A methionine in a loop of the target, an LSM domain-containing protein from Desulfobacter, is the most distinctive residue of this site. It sits between two acidic residues and touches both chains of the binder, an antibody Fv.

Target sequence: MTESKNIKNRIVRIKLTDGTQINGRINIFGYNRLSDLIMDRSNDFLVITEAILYKTDMENTVKHETIFLGKRYIVWAAPESGQK

Starting design: VH: DVQLQESGPSLVKPSQTLSLTCSVTGDGSKKFTWSWIRKFPGNRLEYMGYVKKDGSTYYNPSLKSRISITRDTSKNQYYLDLNSVTTEDTATYYCANRYGLYWGQGTLVTVSA VL: DIVLTQSPATLSVTPGNSVSLSCRASQSISFYLHWYQQKSHESPRLLIKFGFDRNSGIPSRFSGSGSGTDFTLSINSVETEDFGMYFCQQADGNPFTFGGGTKLEIK

Predicted structure:
């Protein structure tokens, strides 16, 4: 067992207000569903790992190991098909 | 709206240089990184290389000594030169942006004596 | 070079049925995988970008899933215009590489 045993990952796609899309992973440990974490008003940020940020032309695609995303900038978020 | 058109010879003799042009039109087209991709008989696709907005290039190591990709920004044209061709270079050649959003229609180039 | 292995090589299907096409990478490529359709005498058409983001104008019957090494393109209720070649392509490392393709044909 490791310190990271508290892991419940979800693969997500997120659209931001500036048109940026993000693919990445969110650990929802402590929540039943991704939506519960996103709707939790006690935390203003999402921690997204293995993040890939891109716009529709994909020319300036950027990879980050970890980002802290302000929830207020999210237009929509969707888990990968088959996840909850 | 971005459009690409390949042009050049359809037949090249072995040991010659294959030279192709990609002509690009449409708003915003100057921001893209443009690439050349070829499809061999038997449906094998090979990414040949690209040229960035600033003129810097990447070439597939398999082609490194034979390939040159250049651009003429004033004409919005992108060029492929492949030196010392053999019959194994027979393929359909495409220009495309780096990530494959836009493709030309392709041009078949046959290398034959 | 990162090798992409597509399976099956050929998939025969009756229109109206659903299919899944597989692409497996020789090493993790995170979400850096694109799916293309290529019909006879046409150029490739980008269907799915970054594993599961459907490109603009692509019908919702096309969907992508997976990350890391194992990726799937799903086509629900195949239509007659869907027959042709399907290629996966990784964009994680240079040179970018393509799978060998899956031919989707009428049964």
């Amino acid at each position: 067992m490791t310190e990271s045993k508290n892991i419940k990952n979800r693969i997500v796609r997120i659209k931001l207000t500036d048109g940026t899309q993000i693919n990445g992973r969110i650990n929802i440990f402590g929540y039943n569903r991704l939506s519960d974490l996103i709707m939790d008003r006690s935390n203003d940020f999402l921690v997204i790992t293995e993040a890939i940020l891109y716009k529709t032309d994909m020319e300036n695609t950027v990879k980050h190991e970890t980002i802290f995303l302000g929830k207020r900038y999210i237009v929509w978020a969707a888990p990968e098909s088959g996840q909850k | 709206d971005v459009q690409l058109q390949e042009s050049g010879p359809s037949l090249v003799k072995p040991s010659q240089t294959l030279s192709l042009t990609c002509s690009v039109t449409g708003d915003g087209s100057k921001k893209f990184t443009w690439s050349w991709i070829r499809k061999f008989p038997g449906n094998r696709l090979e990414y040949m290389g690209y040229v960035k907005k600033d003129g810097s290039t990447y070439y597939n190591p398999s082609l490194k000594s034979r390939i040159s990709i250049t651009r003429d920004t004033s004409k919005n044209q992108y060029y492929l030169d492949l030196n010392s061709v053999t019959t194994e270079d027979t393929a359909t050649y495409y220009c495309a942006n780096r990530y494959g959003l836009y493709w030309g229609q392709g041009t078949l180039v046959t290398v034959s004596a | 070079d990162i090798v992409l292995t597509q399976s099956p090589a050929t998939l025969s299907v009756t229109p109206g049925n659903s299919v899944s096409l597989s692409c497996r990478a020789s090493q993790s490529i995170s979400f850096y995988l694109h799916w293309y359709q290529q019909k006879s005498h046409e150029s490739p058409r980008l269907l799915i970008k970054f594993g599961f983001d459907r490109n603009s104008g692509i019908p919702s019957r096309f969907s992508g899933s997976g990350s890391g090494t194992d990726f799937t393109l799903s086509i629900n209720s195949v239509e007659t215009e869907d027959f042709g070649m399907y290629f996966c392509q990784q964009a994680d490392g240079n040179p970018f590489t393509f799978g060998g393709g899956t031919k989707l044909e009428i049964k």

Numbering runs sequentially along each chain. All structures and outcomes here come from comparing computed models, and none is measured. Each round makes replacements in the parent, the best design so far. Residues labelled heavy-chain or light-chain belong to the binder, and their contact partners to the target.

## Round 1: CDR-H1

Heavy-chain Phe32 rests against Asp57 and Glu59, while heavy-chain Thr33 hydrogen-bonds to Glu59. Is the target predicted to be bound less tightly after changing both phenylalanine 32 and threonine 33 to leucine?

Result: Yes, less tightly. The variant has no reliable modelled position on the target. Losing the threonine hydroxyl, a natural partner for a carboxylate, may contribute.

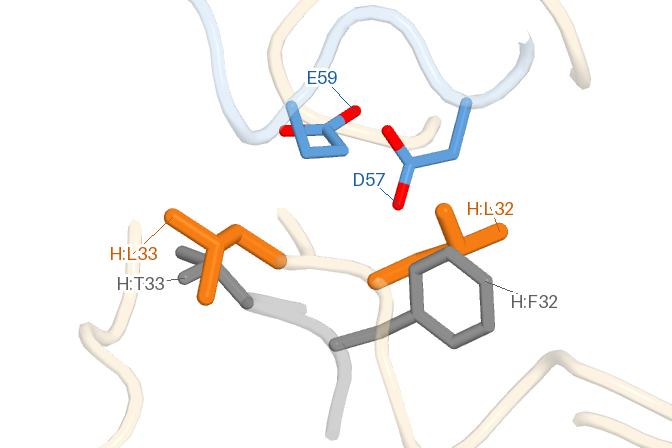
Leucines at heavy-chain 32 and 33 near Asp57 and Glu59, with old side chains gray, new ones orange and target residues blue. Each close-up shows one of several predicted models, with close polar atoms joined by dashes; the text follows the consensus of the predictions, so the two can differ.

## Round 2: Around CDR-L2

Light-chain Lys49 touches Met58, and light-chain Phe52 covers Ile11, Val12, Arg13 and Asn23. Does changing lysine 49 to histidine and phenylalanine 52 to tyrosine improve the modelled fit?

Result: No, predicted binding worsens greatly, and the placement becomes uncertain. Histidine has less reach than lysine, and tyrosine's hydroxyl may crowd the strands, but either could be responsible.

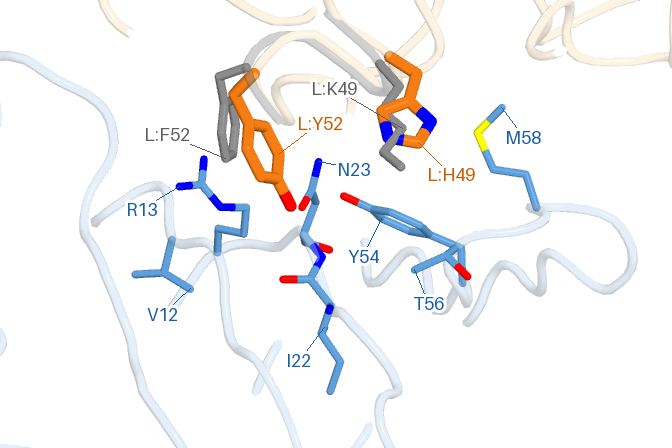
Light-chain His49 and Tyr52, overlaid on the parent's pose, near Arg13, Asn23 and Met58.

## Round 3: Both chains

Light-chain Phe50 contacts Ile52, Tyr54, Met58 and Thr61, and heavy-chain Thr33 bonds to Glu59. True or false: changing phenylalanine 50 to valine and threonine 33 to histidine would favor predicted binding.

Result: False; it would disfavor it. No dependable pose emerges. Valine is probably too small to span those four residues, though the histidine may also matter.

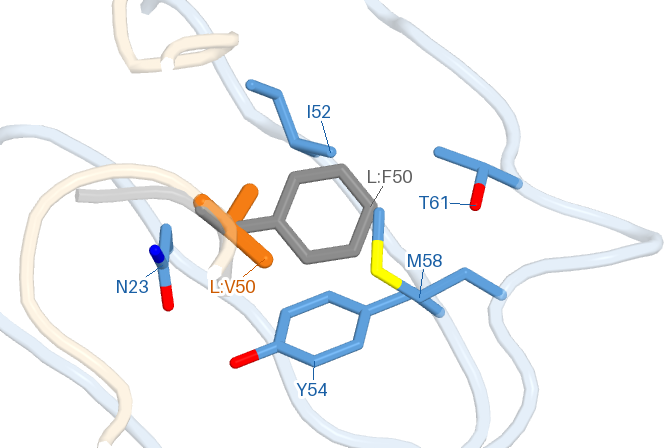
Light-chain Val50 with Ile52, Tyr54, Met58 and Thr61.

## Round 4: Beside the methionine loop

Heavy-chain Asn97 grazes Asp57 and Glu59, and light-chain Lys49 lies against Met58. With asparagine 97 changed to lysine and lysine 49 to arginine, is the variant predicted to bind more tightly than the parent?

Result: No; predicted binding is much weaker, with no trustworthy pose. Positive charge seems suited to an acidic loop, but these larger side chains may lack room.

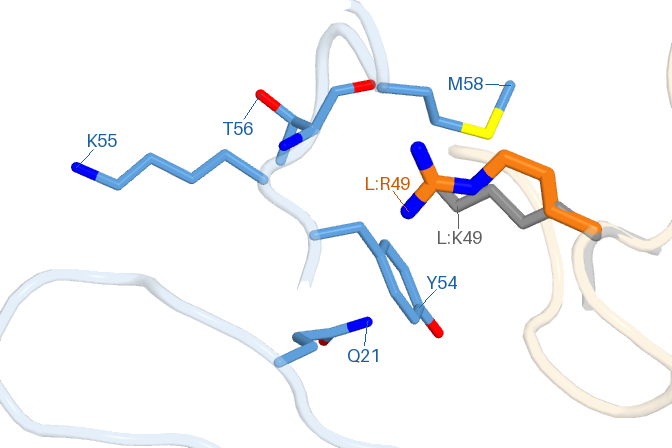
Light-chain Arg49, overlaid on the parent's pose, near Tyr54, Thr56 and Met58.

## Round 5: Two light-chain rings

Light-chain Phe31 lies over Ile11, Gly24 and Ile52, the last shared with light-chain Phe50. After changing phenylalanine 31 to tyrosine and phenylalanine 50 to glycine, does predicted binding retain, exceed or fall short of the parent's?

Result: It falls far short. The pose is unsettled. Glycine probably leaves a hydrophobic gap, although the tyrosine's effect cannot be separated out.

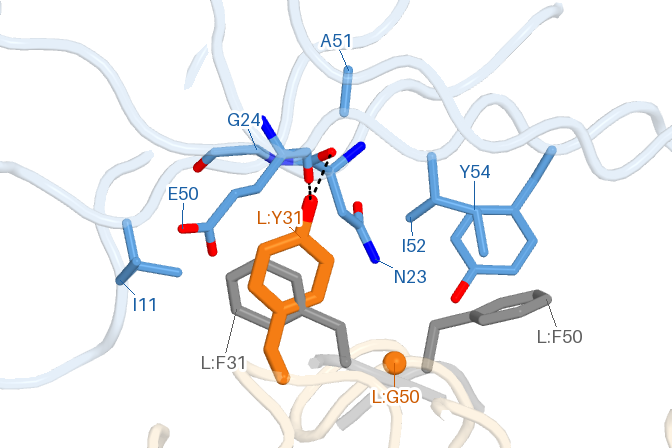
Light-chain Tyr31 and Gly50 near Ile11, Gly24, Ile52 and Tyr54.

## Round 6: CDR-L1 and CDR-L2

Light-chain Tyr32 touches Ile52 and Lys63. Light-chain Asp53 lies against Arg13 and hydrogen-bonds to Gln21 and Tyr54. Would you expect changing tyrosine 32 to histidine and aspartate 53 to leucine to improve or spoil binding?

Result: It is predicted to spoil it badly, leaving no credible pose. One plausible cause is that leucine can neither accept hydrogen bonds nor balance the arginine's charge.

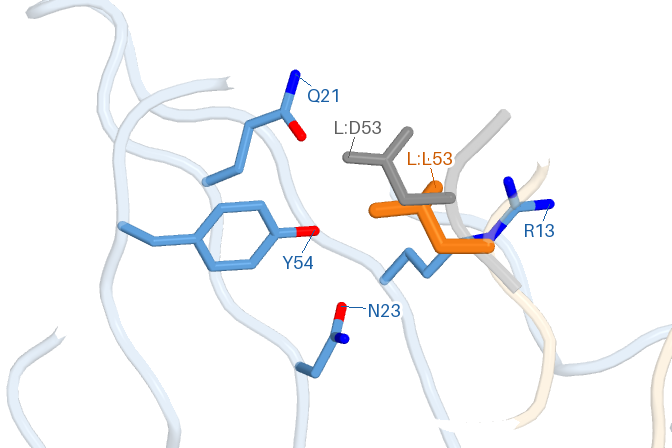
Light-chain Leu53 with Arg13, Gln21, Asn23 and Tyr54.

## Round 7: CDR-H3

Heavy-chain Tyr99 leans on Met58. Is the target predicted to be bound less tightly after changing tyrosine 99 to methionine?

Result: Yes, less tightly, and the model cannot place the binder with confidence. Methionines often pack well against aromatic faces, so this single replacement suggests that the ring matters.

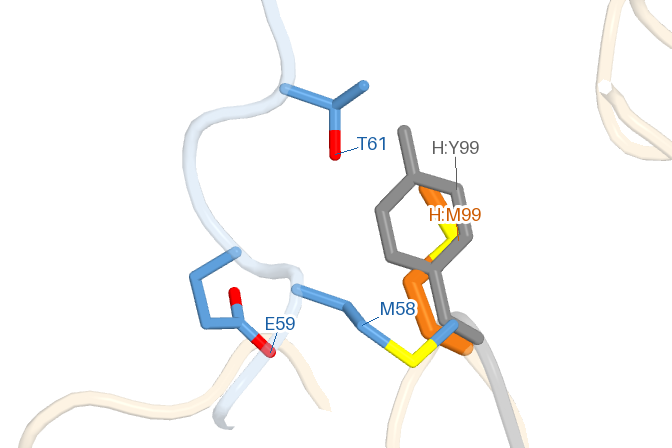
Heavy-chain Met99 near Met58, Glu59 and Thr61.

## Round 8: CDR-H1 and CDR-L1

Heavy-chain Phe32 meets Asp57 and Glu59, and light-chain Phe31 meets Ile11, Gly24 and Ile52. Does changing phenylalanine 32 to proline and phenylalanine 31 to isoleucine improve modelled complementarity?

Result: No, predicted binding worsens sharply, and the pose is doubtful. Two flat surfaces disappear together, and proline may also distort its loop.

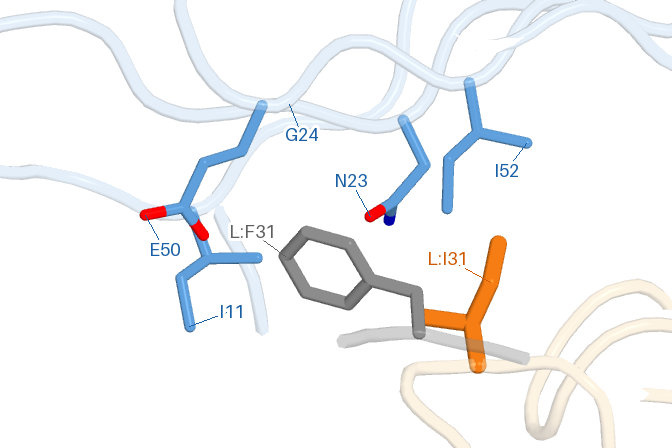
Light-chain Ile31 near Ile11, Gly24 and Ile52.

## Round 9: An arginine in CDR-H3

Heavy-chain Arg98 only brushes Glu59. True or false: changing arginine 98 to threonine would favor predicted binding.

Result: False; it would strongly disfavor it. No firm pose is found. So slight a contact does not explain this, though arginine may support its own loop or attract the acidic residues from a distance.

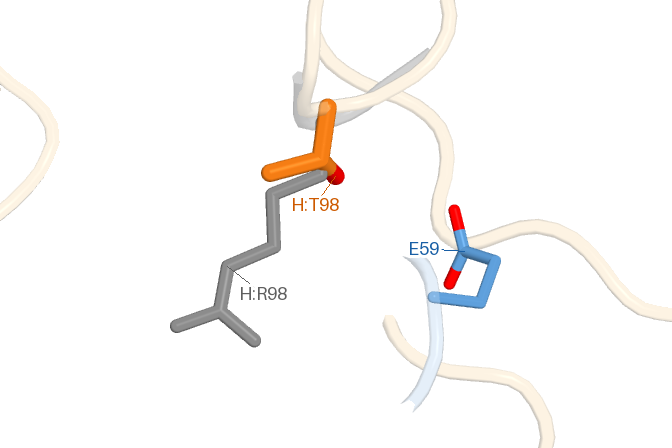
Heavy-chain Thr98, overlaid on the parent's pose, near Glu59.

## Round 10: Heavy-chain 99

The parent still has heavy-chain Tyr99 against Met58. With tyrosine 99 changed to tryptophan, is the variant predicted to bind more tightly?

Result: Yes, more tightly, and it becomes the parent. Heavy-chain Trp99 covers Met58 and Thr61 and hydrogen-bonds to the Met58 backbone. A broader ring carrying an NH donor probably suits this loop. The light chain also gains hydrogen bonds to Glu50 and Lys63, while losing one to Glu80 and a contact with Ile52.

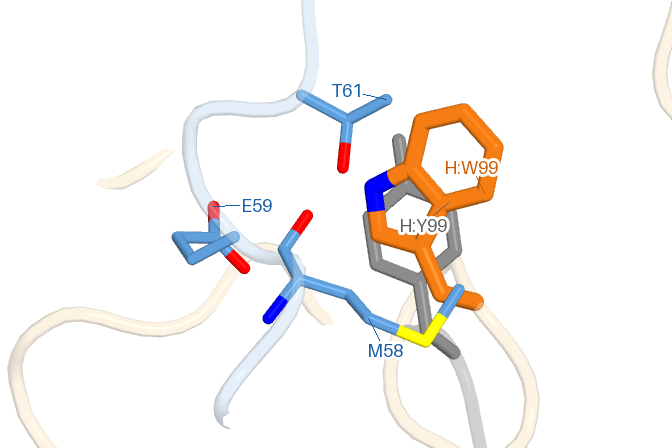
Heavy-chain Trp99 with Met58, Glu59 and Thr61.

## Round 11: Light-chain 32 and 52

Light-chain Tyr32 now bonds to the Glu50 backbone and touches Ile52 and Lys63. Light-chain Phe52 contacts Ile11, Val12, Arg13, Asn23 and Glu80. After changing both tyrosine 32 and phenylalanine 52 to leucine, does predicted binding retain, exceed or fall short of the parent's?

Result: It exceeds it, and both replacements carry forward. Light-chain Leu32 keeps only Ile52, while light-chain Leu52 keeps Ile11, Arg13 and Asn23. Smaller side chains may let their neighbors settle: light-chain Phe31 regains Ile52, heavy-chain Trp99 reaches Glu59, and light-chain Asp53 trades Gln21 for Asn23. Neither leucine can be credited alone.

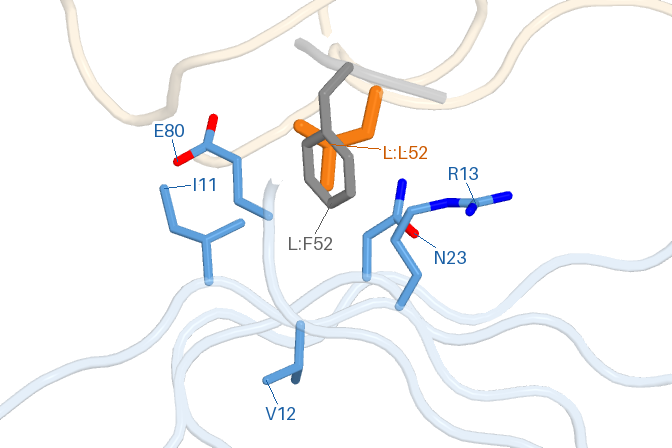
Light-chain Leu52 near Ile11, Arg13 and Asn23.

## Round 12: Two isoleucines

Heavy-chain Thr33 bonds to Glu59 through both side chain and backbone. Light-chain Phe31 covers Ile11, Asn23, Gly24 and Ile52. Would you expect changing both threonine 33 and phenylalanine 31 to isoleucine to improve or spoil binding?

Result: It is predicted to spoil it severely. Heavy-chain Ile33 still touches Glu59 but keeps only the backbone bond, and light-chain Ile31 reaches only Asn23. Heavy-chain Trp99 also loses Met58. These losses probably outweigh new CDR-H3 bonds to Glu59.

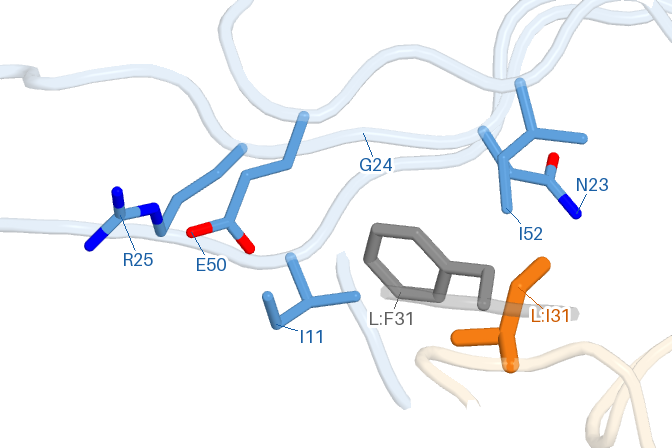
Light-chain Ile31 with Ile11, Asn23, Gly24 and Ile52.

## Round 13: Position 32 in each chain

Heavy-chain Phe32 spans Asp57 and Glu59, and light-chain Leu32 touches Ile52. Is the target predicted to be bound less tightly after changing phenylalanine 32 to isoleucine and leucine 32 to glycine?

Result: Yes, far less tightly. The isoleucine reaches only Glu59, the glycine makes no lasting contact, and heavy-chain Lys31 loses its salt bridge to Asp57. The pair seems to loosen both chains' hold.

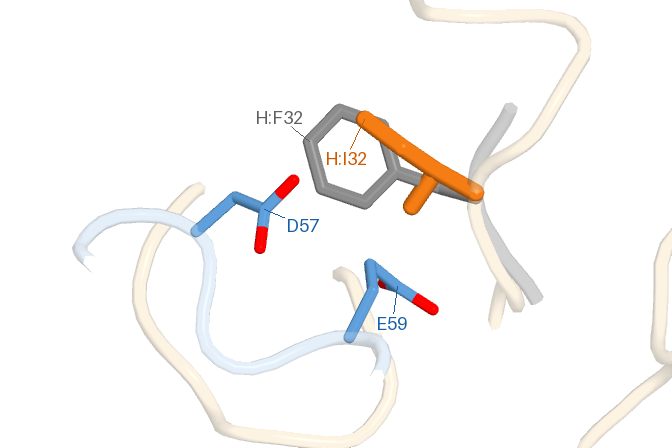
Heavy-chain Ile32 near Asp57 and Glu59.

## Round 14: CDR-L2 and CDR-L3

Neither light-chain Gly51 nor light-chain Ala91 steadily touches the target. Does changing glycine 51 to alanine and alanine 91 to leucine improve the modelled fit?

Result: Yes, predicted binding improves, and this variant becomes the parent. Neither new residue makes steady contact, and light-chain Lys49 loses a contact with Tyr54, so contacts do not explain the gain. The replacements may stabilize the binder's own loops.

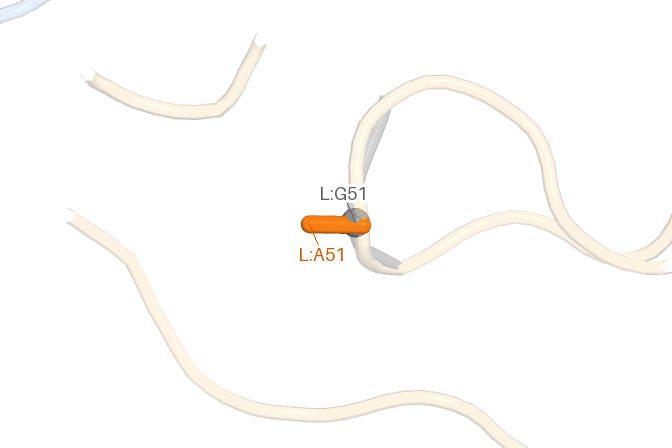
Light-chain Ala51, with no target residue close enough to draw.

## Round 15: Light-chain 31

Light-chain Phe31 still covers Ile11, Asn23, Gly24 and Ile52. True or false: changing phenylalanine 31 to tryptophan would favor predicted binding.

Result: False; it would disfavor it. Tryptophan keeps those partners, adds Arg25 and bonds to the Glu50 backbone. However, light-chain Leu52 loses Ile11, and light-chain Asp53 switches from Asn23 back to Gln21. The larger ring may displace its neighbors.

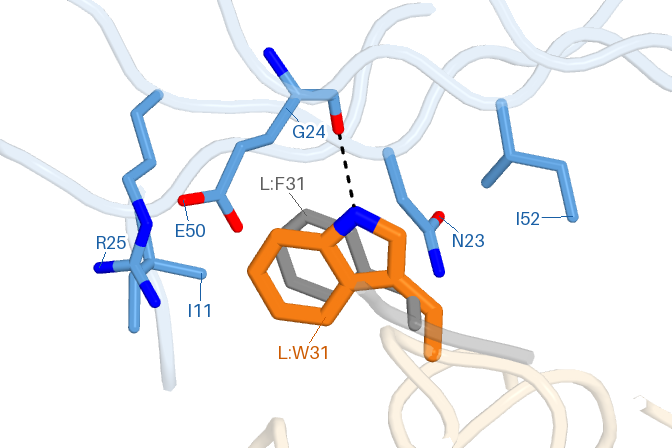
Light-chain Trp31 with Ile11, Asn23, Arg25, Glu50 and Ile52.

## Round 16: Light-chain 52

Light-chain Leu52 sits against Ile11, Arg13 and Asn23. With leucine 52 changed to alanine, is the variant predicted to bind more tightly than the parent?

Result: No; predicted binding is weaker. Alanine scarcely reaches Arg13, and light-chain Asp53 loses its bond to Asn23. A methyl group appears too small for this space.

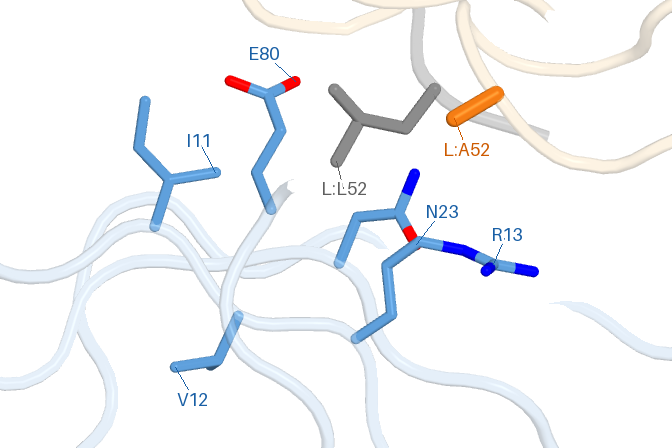
Light-chain Ala52 near Ile11, Arg13 and Asn23.

## What the predictions favor

The best design comes from round 14 and carries heavy-chain Trp99 with light-chain Leu32, Ala51, Leu52 and Leu91. Its interface is confidently modelled, and its predicted binding is far better than that of the starting design.

Final design: VH: DVQLQESGPSLVKPSQTLSLTCSVTGDGSKKFTWSWIRKFPGNRLEYMGYVKKDGSTYYNPSLKSRISITRDTSKNQYYLDLNSVTTEDTATYYCANRWGLYWGQGTLVTVSA VL: DIVLTQSPATLSVTPGNSVSLSCRASQSISFLLHWYQQKSHESPRLLIKFALDRNSGIPSRFSGSGSGTDFTLSINSVETEDFGMYFCQQLDGNPFTFGGGTKLEIK

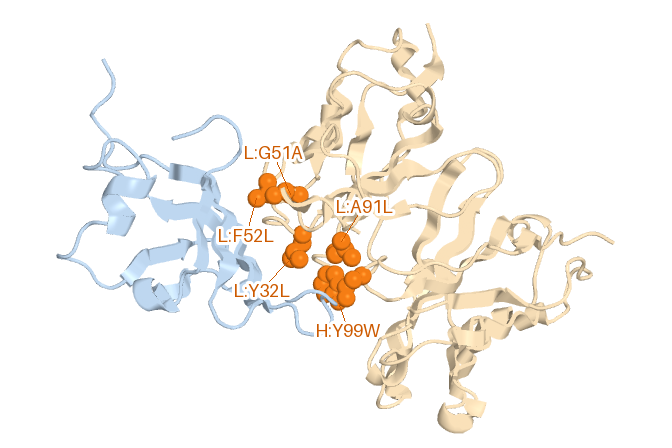
The final complex, with the target pale blue, the binder pale orange and side chains that differ from the start as orange spheres.

At the target's loop, the predictions favor aromatic rings around Met58: tryptophan at heavy-chain 99 and phenylalanine at light-chain 50, with light-chain Lys49 alongside. For Asp57 and Glu59, they favor keeping heavy-chain Lys31, Phe32, Thr33 and Arg98.

Across the target's strands, they favor moderately sized hydrophobic side chains: phenylalanine at light-chain 31 and leucine at light-chain 32 and 52. Light-chain Asp53 and Asp92 supply salt bridges to Arg13 and Lys63. Light-chain Ala51 and Leu91 are favored as a pair, despite making no steady contact.

The clearest things to avoid, each tested alone, are methionine at heavy-chain 99, threonine at heavy-chain 98, tryptophan at light-chain 31 and alanine at light-chain 52. Evidence from paired replacements is less certain, but it warns against removing the ring at heavy-chain 32 or light-chain 50, or putting hydrophobic side chains at heavy-chain 33 or light-chain 53.